The target was a 3'-5' exonuclease from Lactobacillales, or possibly one domain of it: MKNKELIYWVDLTGPAVFDEIVRLTIMDINNNVLFNHTFNTKLVDWWYSDLNGIKPEETYNEQQFENYKNKIQTIFNHASKLITFNASTFFLEKQGINLINKQIIDLADPFRVAGDENDTIDNLCTYYGYKLPDNIYSRTGINYAKAINYCWHKMGSNRKA

The starting antibody Fv, with heavy (H:) and light (L:) chains each numbered sequentially, was: VH: QVQLVQSGAEVKKPGASVKVSCKASGYTFTDQAMHWVRQAPGQGLEWMGYILPFTGDTLYHQNFKDRVTMTRDTSISTAYMELSRLRSDDTAVYYCARINRRSGGQTAMDYWGQGTTVTVSS VL: DIVMSQSPSSLSASVGDRVTITCKSSQSLWVSLMGVYNLAWYQQKPGKSPKLLIYWASKLASGVPDRFSGSGSGTDFTLTISSLQPEDFATYYCQQLLNWVTFGQGTKLEIK

A model of the two together, with the target as the first chain:
């Protein structure tokens, strides 16, 4: 039994079936970073930069997702529970990662109960008192993963109190 | 004006292959994904897969991945779908359709080819 | 795999009627970063290719008459024709692109 619970954050080139993961960060519940990379994507024309804070030119010298596939799979194989925010498993599975028998906990789900538009990372962070950088281009995958981990621990403490 | 013009109808025997073409005009062919959708007589729409014309990368629905090959020729702005080992239940109209992603991230099939009827009979 | 279920499978209506067709998905179609639902509606007349009517659940495609409208949230979506015209007798399909690509089974709208 190693990293039973992991945190992950995914950034995409866009919302459609043909879009790709452009950044993946994986962390344990103690904030140890296990994976943190941007990827050179096969899609050459994407516009999500103003939403994810990643410019296409930042990815030109990166390796493709496929080059990391086995490493990513090995990291996930040691976990039974994955905690994330608005990161559908579809893109991981489309890009070859097997997540069968994993419990996926999306911290955005409770926020959607009051209305789908409430499912922002900023709302999660505001609710639990975590501060992210204000500028979207200053936010890193590690920033997001730490935010998720912090809020996850707060959710656990509230249940016990 | 965006147009997708497909090759003509085909009659095939079981076990043969068919290759349908889809010539695009009125937009930059390499900018948009090209999807293939089929429709058996009296039935609904069935997604087969897509090709990204710039890179040639494809994604196929599981039902077709062993028999379908999607390719393109960027010099003539044409996509192709080839279906092998044809069976009688492959009789259908085959459509190409583009997904427009540049218009504010619109993700819908805004232009369709006219369809290509493929009949598979012994 | 997201399953798309339409109802009714067919319906008969008269010119001038208000018509409502529903589509249910097995999972939410919300795209949080864009703030939209990834759902489209298509119209198909016999012998013709499908025509896009609605995208992002509620946005009218270019050239589509404003008697067509889309609504819904989460997993439940509706296409409405406010005053049915003779050219509206067709089969209607919903579609998602969030997780693979799947179409509803279709709703055939016939003249009464």
């Amino acid at each position: 039994m190693k990293n039973k619970e992991l945190i992950y954050w995914v950034d995409l080139t866009g919302p459609a079936v043909f879009d790709e993961i452009v950044r993946l960060t994986i962390m344990d519940i103690n904030n140890n970073v296990l994976f943190n990379h941007t990827f050179n994507t096969k899609l050459v024309d994407w516009w999500y930069s103003d939403l994810n804070g990643i410019k296409p030119e930042e990815t030109y010298n990166e390796q493709q997702f496929e080059n990391y596939k086995n490493k990513i799979q090995t990291i996930f194989n040691h976990a039974s529970k994955l905690i994330t925010f608005n990161a559908s498993t579809f893109f991981l599975e489309k890009q070859g990662i097997n997540l069968i028998n994993k419990q996926i906990i999306d911290l955005a789900d409770p926020f959607r109960v009051a209305g789908d538009e409430n499912d922002t990372i900023d709302n999660l962070c505001t609710y639990y008192g975590y501060k992210l950088p204000d500028n979207i281009y200053s936010r890193t995958g590690i920033n997001y993963a730490k935010a998720i981990n912090y809020c996850w621990h707060k959710m656990g403490s509230n249940r016990k109190a | 004006q965006v147009q997708l013009v497909q090759s003509g109808a085909e009659v095939k025997k079981p076990g043969a292959s068919v290759k349908v073409s889809c010539k695009a005009s009125g937009y930059t062919f390499t900018d948009q994904a090209m999807h293939w959708v089929r429709q058996a007589p009296g039935q609904g729409l069935e997604w087969m897969g897509y090709i990204l014309p710039f890179t040639g990368d494809t994604l196929y629905h599981q039902n077709f991945k062993d028999r379908v090959t999607m390719t393109r020729d960027t010099s003539i702005s044409t996509a192709y779908m080839e279906l092998s080992r044809l069976r009688s239940d492959d009789t259908a109209v085959y459509y190409c359709a583009r997904i427009n992603r540049r218009s504010g991230g619109q993700t819908a099939m805004d232009y369709w080819g006219q369809g290509t009827t493929v009949t598979v009979s012994s | 795999d997201i399953v798309m279920s339409q109802s009714p499978s067919s319906l008969s209506a008269s010119v001038g009627d208000r018509v409502t067709i529903t589509c249910k998905s097995s999972q939410s179609l919300w795209v949080s970063l864009m703030g939209v639902y990834n759902l489209a509606w298509y119209q198909q007349k016999p012998g013709k290719s499908p025509k896009l009517l609605i995208y992002w659940a509620s946005k009218l495609a270019s050239g589509v008459p404003d008697r067509f409208s889309g609504s819904g949230s989460g997993t439940d979506f509706t296409l409405t024709i406010s005053s049915l015209q003779p050219e509206d007798f067709a089969t209607y399909y919903c579609q998602q692109l969030l997780n693979w690509v799947t179409f509803g089974q279709g709703t055939k709208l016939e003249i009464k």

All structures and outcomes here were computed rather than measured, so every statement about binding is a prediction from a modeled interface.

## Design 1: L:Met34

The first design put leucine in place of L:Met34 in CDR-L1. The starting antibody could not be placed reliably on the target, so its contacts were unknown. Predicted affinity fell, and the start remained the running best. The variant's placement was equally uncertain, leaving no structural explanation.

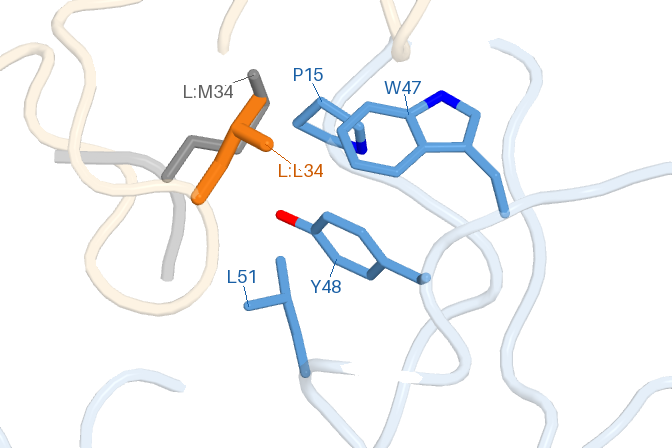
Leucine (orange) in place of L:Met34 (gray), with target Pro15, Trp47, Tyr48 and Leu51 (blue). The close-ups each come from a single predicted structure, whose polar contacts are dashed; only those that persist from model to model count as bonds in the text.

## Design 2: L:Leu33

Valine went in place of the neighboring L:Leu33, whose partners were likewise unknown. This design was inferior to the start by the score and was dropped. Again no dependable binding geometry emerged to explain the cost of the shorter side chain.

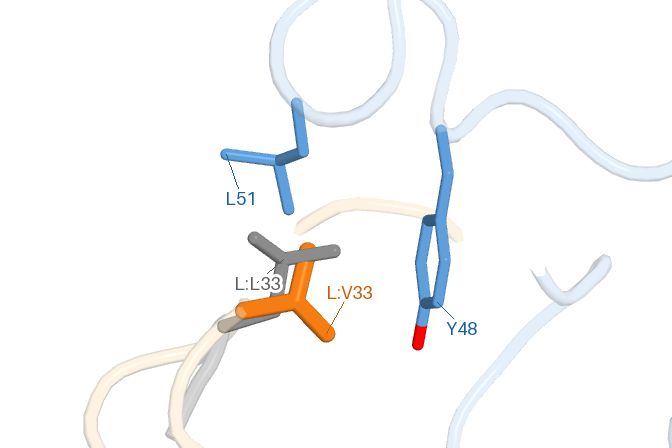
Valine in place of L:Leu33, with target Tyr48 and Leu51.

## Design 3: L:Trp30 and L:Asn99

Serine in place of L:Trp30 was paired with phenylalanine in place of L:Asn99 in CDR-L3; neither original residue had assignable contacts. Predicted affinity was essentially unchanged, and the start was retained. In this model L:Ser30 hydrogen-bonded to target Asn86, and L:Phe99 lay against target Ser88 and Phe90. Plausible contacts alone thus did not ensure a gain.

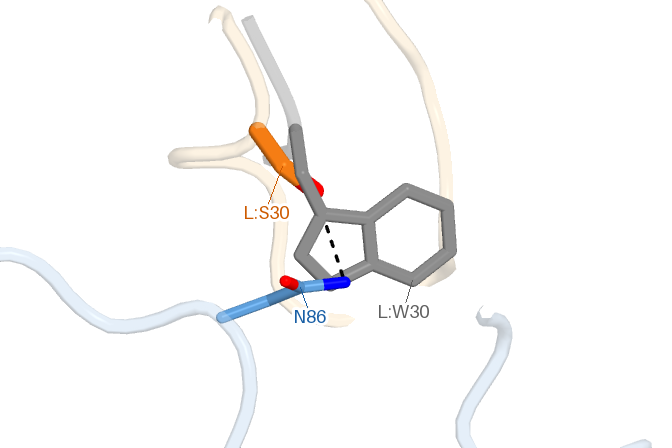
Serine in place of L:Trp30, with target Asn86 and the old binder laid onto the new pose.

## Design 4: H:Tyr50 and L:Trp30

This design placed glutamine in place of H:Tyr50 in CDR-H2 and arginine in place of L:Trp30, both still without known partners. The pair was computed to be unfavorable and was set aside. With the complex still ill defined, neither mutation could be singled out.

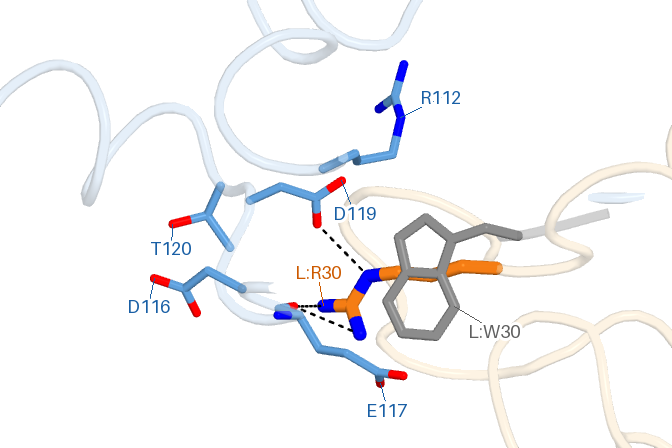
Arginine in place of L:Trp30, with target Arg112, Asp116, Glu117, Asp119 and Thr120.

## Design 5: H:Arg102 and H:Thr107

CDR-H3, its contacts also undefined, received lysine in place of H:Arg102 and tyrosine in place of H:Thr107. Predicted affinity rose sharply, and this design became the running best.

The model now showed a definite interface. H:Lys102 formed a salt bridge with target Asp45, while H:Tyr107 nestled against target Pro15, Ala16, Phe18 and Trp47 and hydrogen-bonded to that tryptophan. Tyrosine offers a broad ring with a polar tip, which probably suited this largely nonpolar patch better than a small threonine. The two mutations, however, shared the credit.

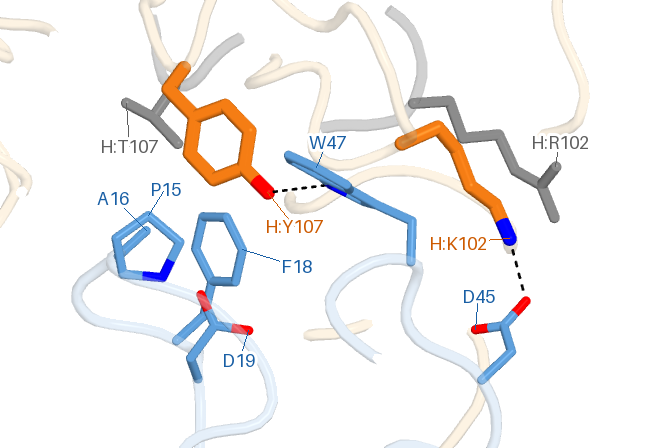
Tyrosine in place of H:Thr107 and lysine in place of H:Arg102, with target Pro15, Ala16, Phe18, Asp45 and Trp47.

## Design 6: L:Trp30

On this background, arginine was tried alone in place of L:Trp30. The tryptophan had rested against target Asp116 and Glu117, with hydrogen bonds to the Asp116 backbone and to Asp119. The mutation was expected to enhance affinity and was carried forward.

L:Arg30 lay along target Glu117 and Asp119, hydrogen-bonding to the backbone of the first and forming a salt bridge with the second. L:Tyr37 switched from target Asp116 to Glu117, and L:Ser32 gained packing against target Asp119. A positive charge plausibly complemented this acidic loop. The same arginine had appeared in Design 4, suggesting that the loss there came from H:Gln50 or depended on the earlier CDR-H3.

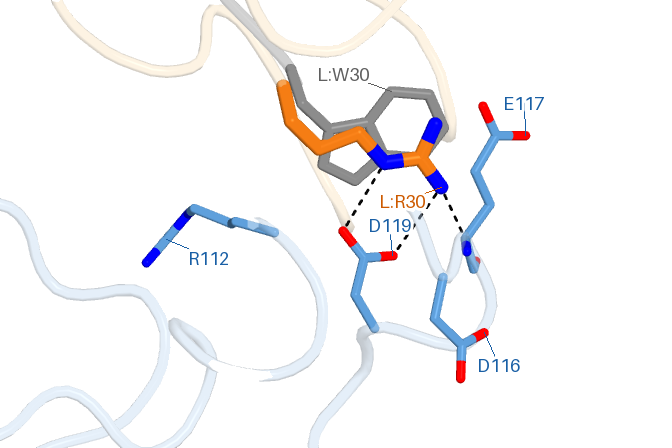
Arginine in place of L:Trp30, with target Arg112, Asp116, Glu117 and Asp119.

## Design 7: H:Arg101

Tyrosine was introduced in place of H:Arg101. The arginine had touched target Phe18 and Leu43, hydrogen-bonded to the backbone of target Asp45, and used its own backbone to bond with target Trp47. By the score, the design was far inferior to the running best.

The tyrosine kept the nonpolar contacts but neither hydrogen bond. H:Lys102 also lost its salt bridge, and H:Ala33 and H:Leu52 parted from target Phe18. Packing alone apparently could not replace the arginine's polar interactions.

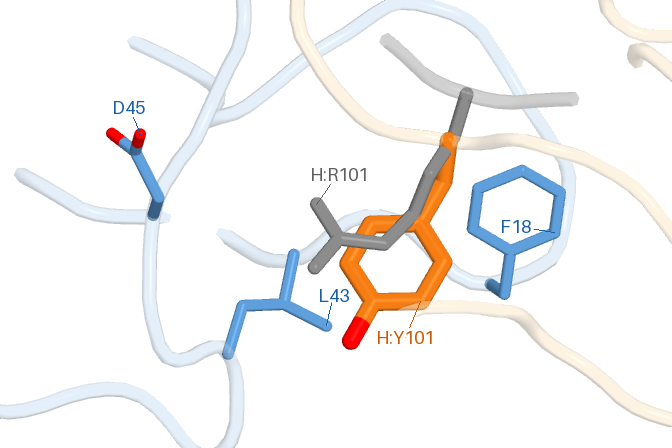
Tyrosine in place of H:Arg101, with target Phe18, Leu43 and Asp45.

## Design 8: H:Tyr107

Next came tryptophan in place of H:Tyr107, which had covered target Pro15, Ala16, Phe18 and Trp47. Predicted affinity fell steeply, so tyrosine stayed. The larger ring reached only Pro15 and Trp47, and the hydrogen bonds to target Trp47 from both this position and the H:Arg101 backbone disappeared. The site seemed to reward tyrosine's shape and hydroxyl more than aromatic bulk.

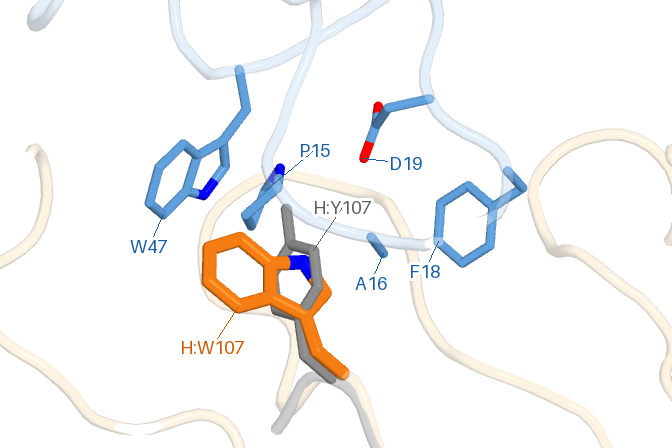
Tryptophan in place of H:Tyr107, with target Pro15, Ala16, Phe18, Asp19 and Trp47.

## Design 9: H:Thr55 and L:Asn99

This design combined tyrosine in place of H:Thr55, which had touched target Lys42, with leucine in place of L:Asn99, which had touched target Phe90. The combination was computed to be strongly unfavorable and was discarded.

Both new residues kept those partners. Although some contacts formed elsewhere, H:Arg101 lost both hydrogen bonds and H:Leu52 left target Phe18. The cost may therefore have been indirect, and could have come from either mutation.

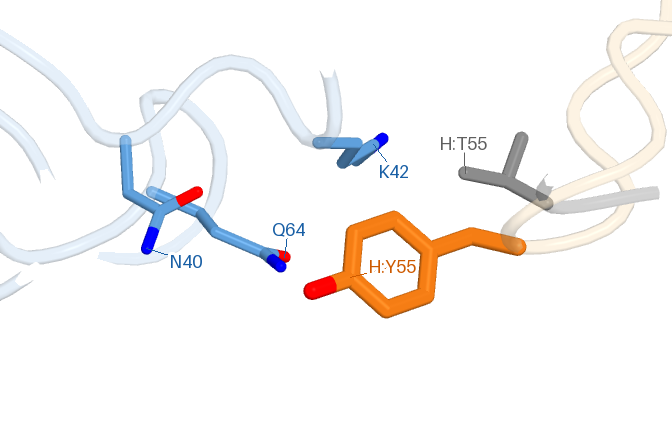
Tyrosine in place of H:Thr55, with target Asn40, Lys42 and Gln64.

## Design 10: H:Arg101

Lysine went in place of H:Arg101, the residue spanning target Phe18, Leu43, Asp45 and Trp47. This mutation was expected to reduce affinity greatly, and arginine was retained.

Of those partners, lysine kept only Phe18. Target Trp47 also lost its contact with H:Ser103 and its hydrogen bond to H:Tyr107. Since neither tyrosine's ring nor lysine's charge sufficed, the position probably depended on arginine's reach and its flat, hydrogen-bonding guanidinium group.

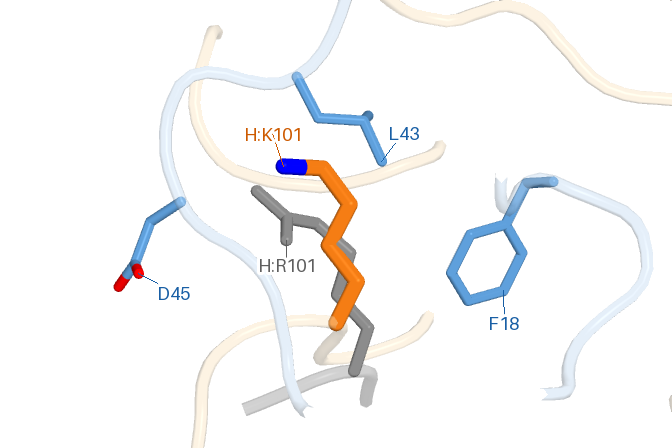
Lysine in place of H:Arg101, with target Phe18, Leu43 and Asp45.

## Design 11: H:Ser103 and L:Arg30

Aspartate in place of H:Ser103 accompanied lysine in place of L:Arg30. The serine had leaned on target Trp47, and the arginine had engaged target Glu117 and Asp119. Predicted affinity fell, leaving the running best unchanged.

H:Asp103 found no lasting partner. L:Lys30 preserved the salt bridge and backbone hydrogen bond but not the packing against target Glu117, while L:Ser32 and L:Tyr37 also lost contacts with that loop. Either a poorly placed carboxylate or a looser fit to the acidic loop could have been responsible.

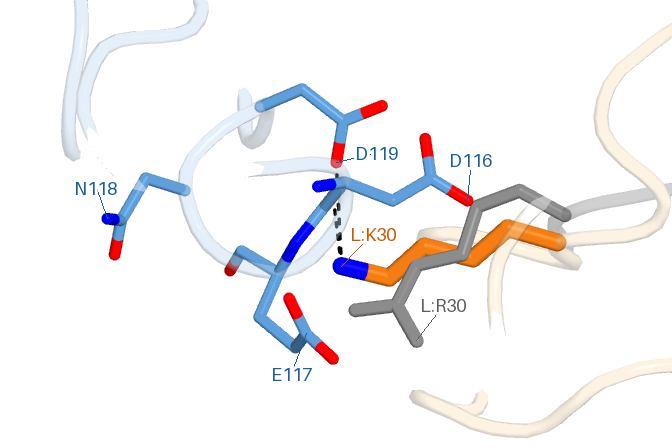
Lysine in place of L:Arg30, with target Asp116, Glu117, Asn118 and Asp119.

## Design 12: L:Tyr37 and L:Leu97

The mutations were histidine in place of L:Tyr37 and proline in place of L:Leu97. The tyrosine had packed against and hydrogen-bonded to target Glu117; the leucine had touched target Ala16 and shared a main-chain hydrogen bond with target Val17. The design was inferior by the score and was not kept.

Both replacements merely grazed those partners, and the main-chain bond passed to L:Leu98. Histidine's shorter reach and proline's constrained backbone were both plausible causes.

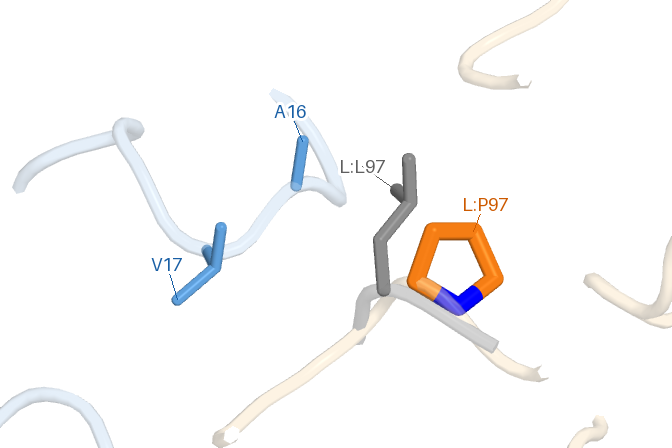
Proline in place of L:Leu97, with target Ala16 and Val17.

## Design 13: L:Tyr37 and L:Asn99

Lysine in place of L:Tyr37 and valine in place of L:Asn99 altered partners of target Glu117 and Phe90, respectively. Predicted affinity fell far below that of the running best.

L:Val99 still met Phe90, but L:Lys37 made no persistent contact despite the acidic loop nearby. L:Ser32 rearranged its hydrogen bonds, and H:Phe54 left target Val44. Together with Design 12, this suggested a role for the tyrosine, although neither design isolated it.

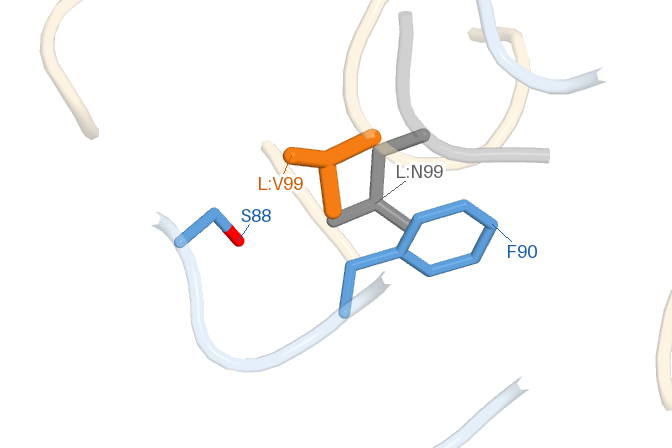
Valine in place of L:Asn99, with target Ser88 and Phe90.

## Design 14: H:Ala33 and H:Thr55

Serine in place of H:Ala33 in CDR-H1 was joined by asparagine in place of H:Thr55. The old residues had touched target Phe18 and Lys42, respectively. The pair was computed to be favorable, and the design became the running best.

H:Ser33 maintained the Phe18 contact, and H:Asn55 hydrogen-bonded to the backbone of target Lys42. That bond may have helped, though the mutations were not tested separately. There were also apparent costs: H:Asp31 came near the like-charged target Asp45, H:Arg101 lost its bond to that residue's backbone, and H:Asp57 no longer packed against target Lys42.

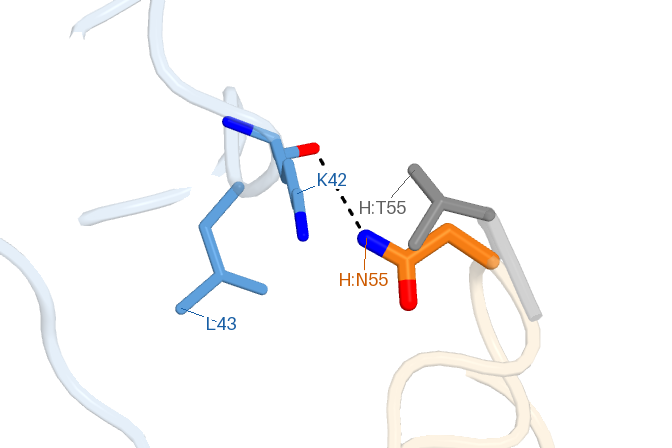
Asparagine in place of H:Thr55, with target Lys42 and Leu43.

## What the predictions favored

Design 14 was the best overall, far superior to the start by the score and with a confidently modeled interface. It carried H:Ser33, H:Asn55, H:Lys102, H:Tyr107 and L:Arg30: VH: QVQLVQSGAEVKKPGASVKVSCKASGYTFTDQSMHWVRQAPGQGLEWMGYILPFNGDTLYHQNFKDRVTMTRDTSISTAYMELSRLRSDDTAVYYCARINRKSGGQYAMDYWGQGTTVTVSS VL: DIVMSQSPSSLSASVGDRVTITCKSSQSLRVSLMGVYNLAWYQQKPGKSPKLLIYWASKLASGVPDRFSGSGSGTDFTLTISSLQPEDFATYYCQQLLNWVTFGQGTKLEIK

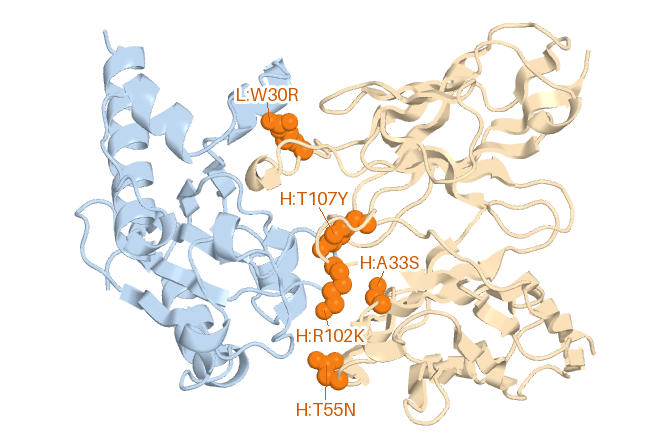
The final complex, with the target pale blue, the binder pale orange and side chains differing from the start as orange spheres.

The predictions favored a CDR-H3 with tyrosine at H:107 against the target patch of Pro15, Ala16, Phe18 and Trp47, and arginine at H:101. In the final model both H:Arg101 and H:Lys102 formed salt bridges with target Asp45. The acidic target loop bearing Glu117 and Asp119 was best matched by arginine at L:30. Paired mutations gave more tentative support to tyrosine at L:37, leucine at L:97, small residues at H:33 and H:103, and a compact hydrogen-bonding side chain at H:55.

The predictions argued against tryptophan at H:107 and against tyrosine or lysine at H:101. Conserving charge or aromatic character was not enough at these sites, and the changes most to be avoided were those that stripped CDR-H3 of its hydrogen bonds to target Trp47.